# Recognizing a DDE-type integrase with a helical minibinder

A surface that mixes exposed hydrocarbon with charged side chains and open backbone poses a chemical problem: a partner must cover the nonpolar parts without stranding polar groups away from water. The surface here belongs to a DDE-type integrase/transposase/recombinase from Halanaerobiales, possibly a single domain of it, and the partner is a 68-residue minibinder.

Target sequence: MAPLIPKLPLPLSDIVAIDEIYVKIKGKWHCLFTAIDGKHGFVIIQHLSKHRDAKAALTILQRVIEQYDGKKFTLVTYKALIYEVAVHAAKVFLNANIDHHQIKGLFPYGIVDYSNEVYRPYKNIVERFFGTYKSYYKRHKSFSSFEGAISHAILYQLYFNYLKPHDSFGGKPPLQITDSTGRIIEN

Starting binder: MRRVSVEELMRVFVRAAFGELTEEEFREAQRKTGLSRDNLKFLAKLGASHREYIAKAPELREKYLKVP

All structures and effects here are computed by comparing predicted interfaces, and none is measured. Each mutant is judged against the parent sequence, the best design up to that point. Mutated residues always belong to the binder.

## 1. A16->Y and P58->K

A16, in helix 1, has no steady target contact, while P58, in helix 4, rests against target E147. The mutant ranks far worse and cannot be placed reliably on the target. Lysine might seem a natural partner for glutamate, but losing proline's rigidity or crowding helix 1 with tyrosine could outweigh that attraction.

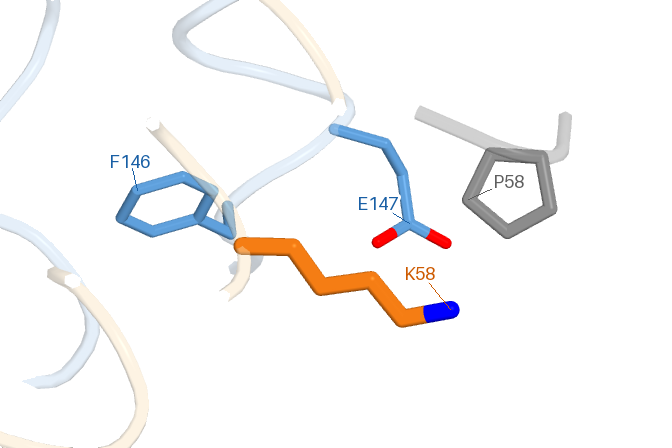
P58->K near target F146 and E147, with the old side chain gray, the new one orange and target residues blue. In every panel, a dashed line is a polar contact in that particular model; some don't hold up in repeat predictions, and the text doesn't count them.

## 2. L43->G

L43, in helix 3, packs against target Y162 and hydrogen-bonds to it through the binder backbone. Its replacement is computed to be unfavorable, and the binding mode becomes uncertain. Glycine retains the backbone groups, so the likely costs are lost nonpolar packing and a looser helix.

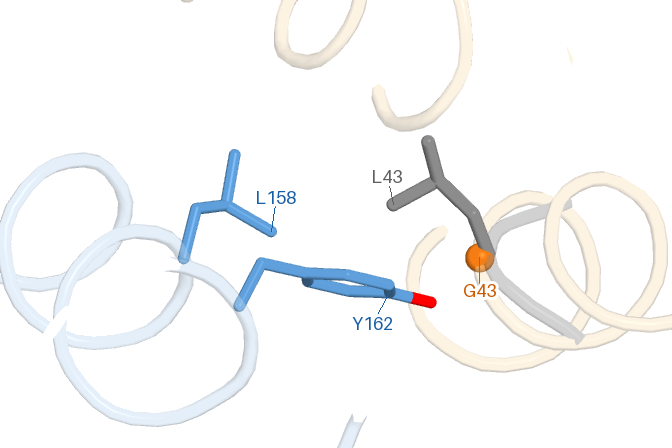
L43->G beside target L158 and Y162.

## 3. F13->W and F42->Y

F13, in helix 1, lies on target I154 and L158. Binder F42, in helix 3, touches L10, P11, L175 and the target's own F42. Together the mutations rank much worse, with no dependable docking arrangement. Both preserve aromatic character, yet either the larger indole or the added hydroxyl could disturb a close fit.

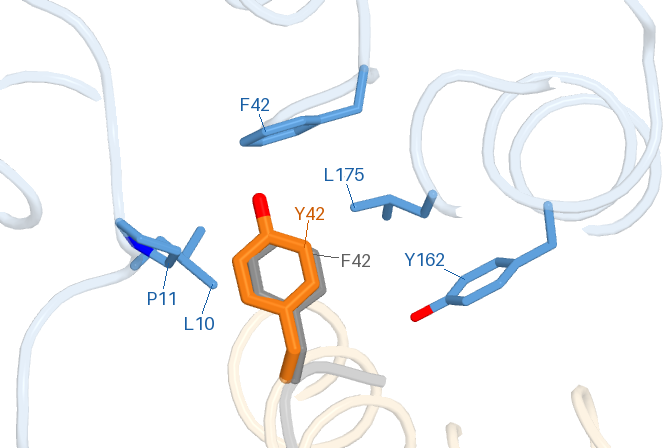
F42->Y among target L10, P11, F42, Y162 and L175.

## 4. L43->V and E59->H

L43 contacts target Y162, and E59, in helix 4, sits against the like-charged target E147. The pair is computed to be strongly unfavorable, leaving the complex ill defined. Histidine should ease the repulsion, so suspicion falls on valine, which is shorter than leucine and less suited to a helix, although the effects are not separated.

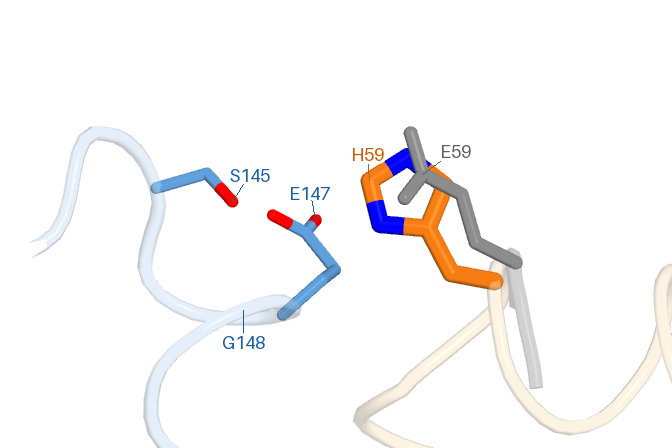
E59->H near target S145, E147 and G148.

## 5. F26->Y and L60->A

F26, in helix 2, makes no consistent target contact, whereas L60, in helix 4, leans on target S151. This mutant falls far below the parent sequence, and no clear placement emerges. Alanine may leave a gap, or the tyrosine hydroxyl may unsettle the binder's own packing.

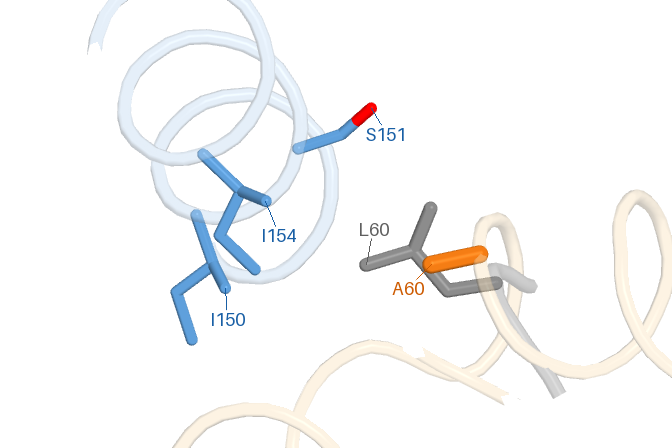
L60->A near target I150, S151 and I154.

## 6. L43->Y and K56->Y

Both positions are in helix 3, with L43 against target Y162 and K56 against target F146. The result ranks far worse, without a trustworthy model of the complex. Each new ring could in principle stack on its aromatic neighbor, but stacking needs room and a suitable angle, which one or both sites may lack.

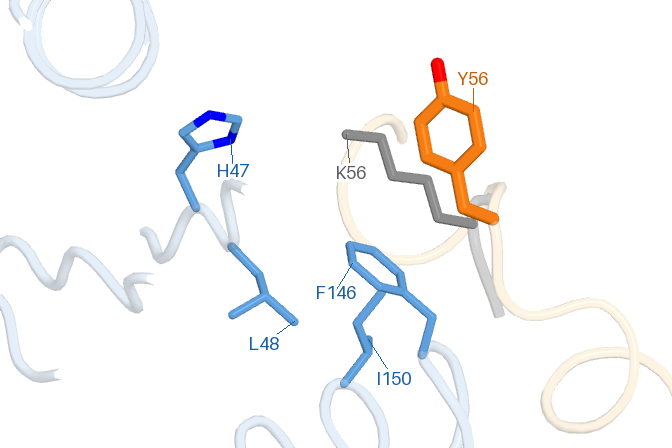
K56->Y near target H47, L48, F146 and I150.

## 7. F42->Y and S49->G

Binder F42 occupies the patch formed by target L10, P11, F42 and L175. Farther along helix 3, S49 only grazes target I44, I45, R63 and Q67. The combination is computed to be strongly favorable and becomes the parent sequence.

Y42 packs against target L8, L10, P11 and G182 and hydrogen-bonds to the G182 backbone, while G49 remains marginal. Binder L35 gains contact with target Q176, and binder D38 with target L8 and S180. A ring that also offers a hydroxyl plausibly suits this border between hydrocarbon and backbone, though glycine may help by allowing a closer approach. Since F42->Y also appears in mutant 3, the setback there may stem from F13->W.

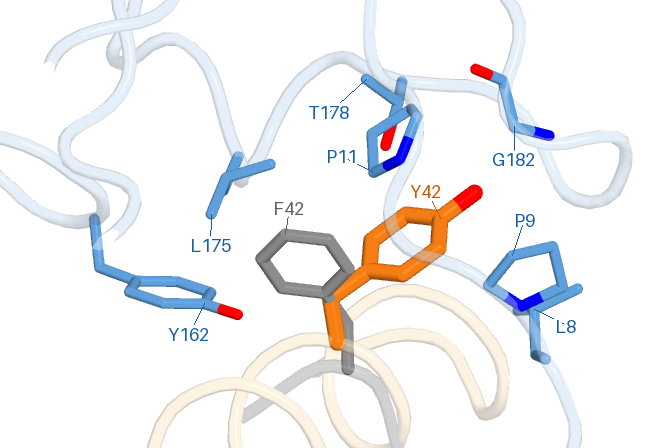
F42->Y among target L8, P9, P11, L175 and G182.

## 8. L46->F

L46, in helix 3, fits against target L10 and I44. Phenylalanine ranks much worse here, and the binder has no convincing position on the target. Both residues are hydrophobic, so shape is the likely issue: a broad, flat ring may not fit the space that leucine fills.

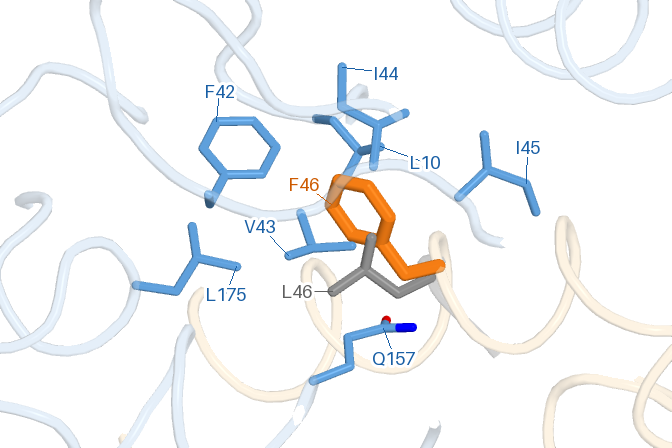
L46->F among target L10, F42, I44, Q157 and L175.

## 9. F13->L and K45->R

F13 covers target I154 and L158, and K45, in helix 3, lies along target L10. These mutations are computed to be highly unfavorable, with the docking left unresolved. Leucine may underfill the aromatic site, or arginine's wide guanidinium group may fit poorly where lysine does. With mutant 3, this hints that F13 is about the size the site needs.

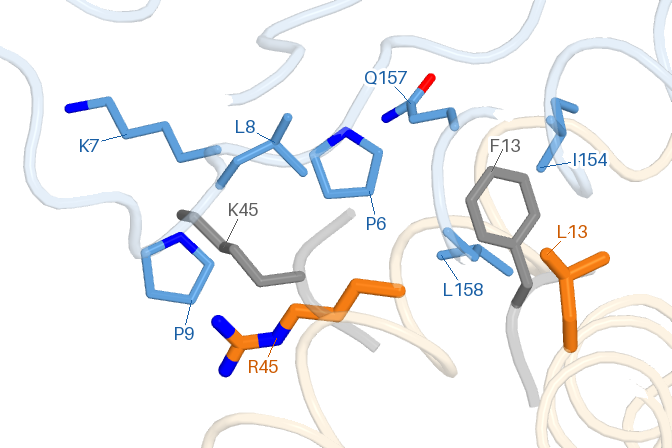
F13->L and K45->R with target P6, K7, L8, P9, I154, Q157 and L158.

## 10. N39->E and K41->F

In helix 3, N39 hydrogen-bonds through its backbone to target Y162, also bonds to target T178 and the L175 backbone, and touches target Q176. K41 contacts target L8. The mutant ranks far worse and yields no reliable complex. Glutamate is longer than asparagine and its charged side chain cannot donate hydrogen bonds, which could break this network, but the new ring might also contribute.

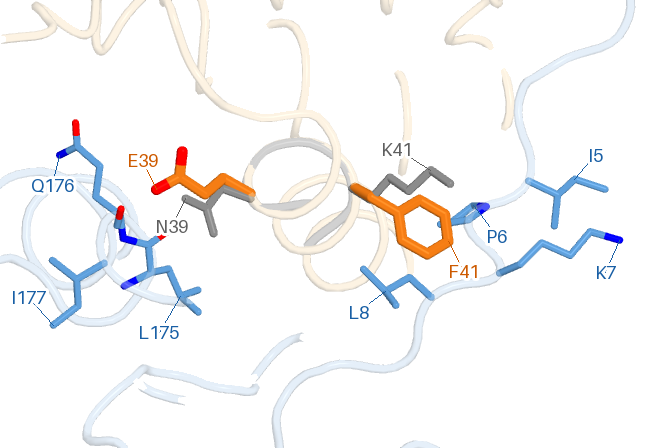
N39->E and K41->F near target P6, L8, L175, Q176 and I177.

## 11. V6->L and Y53->D

V6, in helix 1, just brushes target L155 and L163. Y53, in helix 3, spreads across target Q46, H47, L48, I150 and I154. This mutant ranks better, and both mutations are carried forward.

Binder L6 reaches target L158, Y159 and L163. D53 forms a salt bridge with target R63, hydrogen-bonds to target H47 and the L48 backbone, and touches H47 and I150. Binder H50 gains packing on target Q46, while binder D38, A57 and P58 lose contact with target S180, I150 and E147, respectively. Longer reach into a nonpolar patch and a carboxylate among hydrogen-bond donors are both plausible gains, and neither can be credited alone.

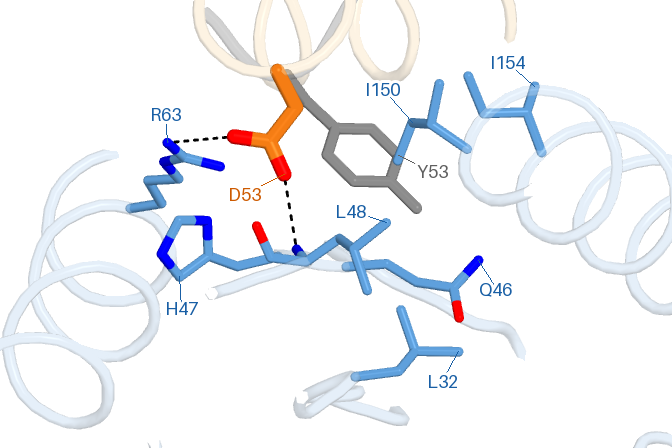
Y53->D among target Q46, H47, L48, R63 and I150.

## 12. K41->F

In the current parent sequence, K41 has no persistent target contact. The mutation is computed to be favorable and is retained. F41 packs against target L4, P6 and L8, probably shielding hydrocarbon that the flexible, charged lysine leaves exposed. This makes N39->E the likelier liability in mutant 10, although the parent sequences differ.

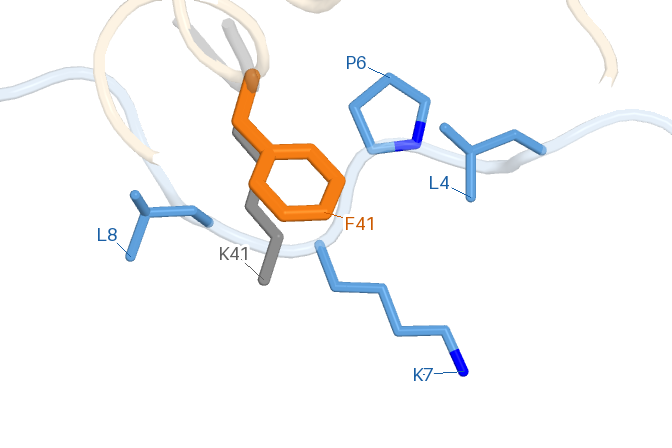
K41->F beside target L4, P6, K7 and L8.

## 13. K45->E

K45 rests against target L10. Reversing its charge ranks far worse, and the binder's placement becomes doubtful. The contact with leucine does not explain so large an effect. Lysine's long, slim hydrocarbon stem may matter, which would also fit mutant 9, as may charge interactions within the binder.

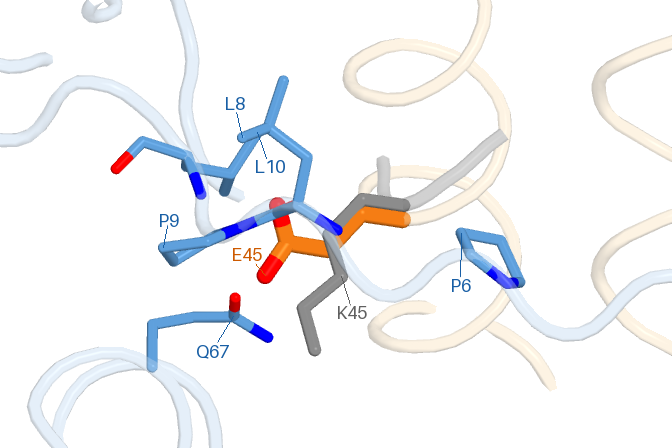
K45->E near target P6, L8, P9, L10 and Q67.

## 14. L21->N and L43->Q

L21, in a loop, shares a backbone-to-backbone hydrogen bond with target L4, and L43 both packs on and bonds to target Y162. The double mutation is computed to be strongly unfavorable.

N21 scarcely reaches target L4, and Q43 keeps the packing but loses the hydrogen bond. Binder L6 also parts from target Y159, and binder N39 loses its bond to the target L175 backbone. The polar replacements may shift the chain enough to break bonds that their side chains do not make. Every mutant that replaces L43 ranks worse, although only glycine is tested alone.

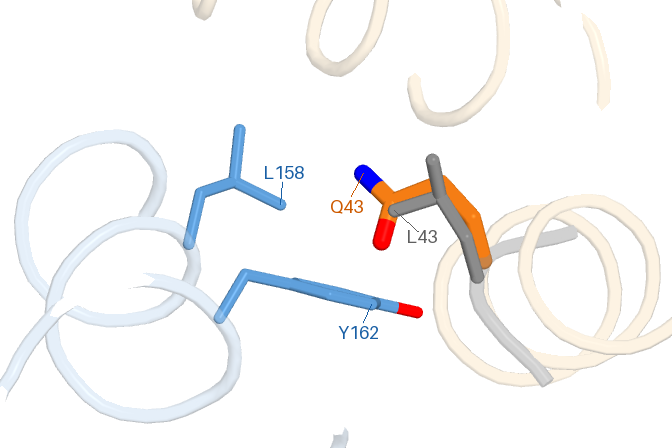
L43->Q beside target L158 and Y162.

## 15. L9->I

L9, in helix 1, spans target L158 and Y162. Its isomer ranks much worse. I9 keeps L158 but loses Y162, the binder shifts on the target, and binder N39 no longer bonds to the target L175 backbone. Moving the branch closer to the main chain probably spoils a fit on which the surrounding contacts depend.

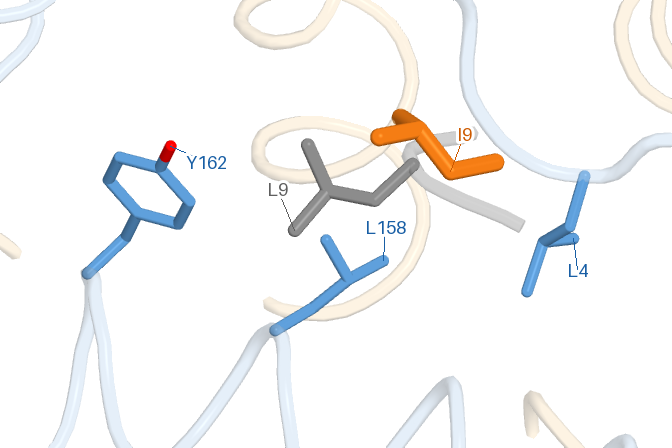
L9->I near target L4, L158 and Y162.

## What the target asks of a binder

The best design is mutant 12, which carries V6->L, K41->F, F42->Y, S49->G and Y53->D. It ranks far better than the start, and its interface is predicted with confidence.

Final binder: MRRVSLEELMRVFVRAAFGELTEEEFREAQRKTGLSRDNLFYLAKLGAGHREDIAKAPELREKYLKVP

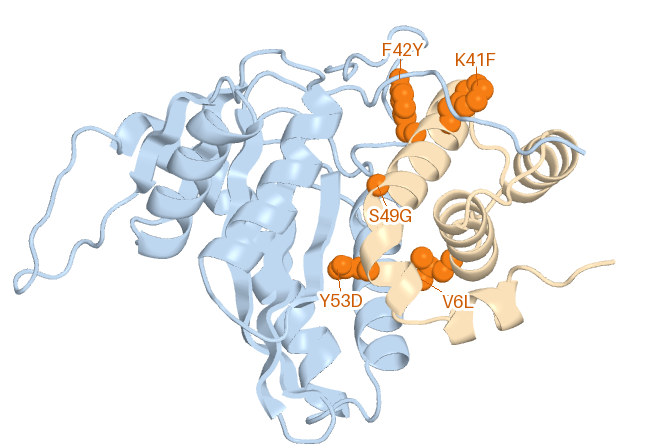
The final complex, with the target pale blue, the binder pale orange and side chains that differ from the start as orange spheres.

The predictions favor closely fitted nonpolar side chains over the target helix bearing I154, L155, L158, Y162 and L163, supplied by binder L6, L9, M10, F13 and L43. Along the target's leucine- and proline-rich N-terminal stretch, they favor aromatic rings at binder positions 41 and 42, followed by lysine at 45 and leucine at 46. The evidence is most direct at positions 9, 41, 43, 45 and 46, each of which is mutated alone.

Polar groups are favored where they have specific partners. Binder N39 bonds to target Y162 and the L175 backbone, H50 to target Q157 and the Q46 backbone, and D53 to target H47 and the L48 backbone. Binder E52 and D53 both pair with target R63.

The predictions argue against isoleucine at binder position 9, glycine at 43, glutamate at 45 and phenylalanine at 46. Paired mutations also counsel caution about resizing F13, charging N39 or otherwise replacing L43. On this surface, even a substitution that preserves chemical class can be costly when it changes shape.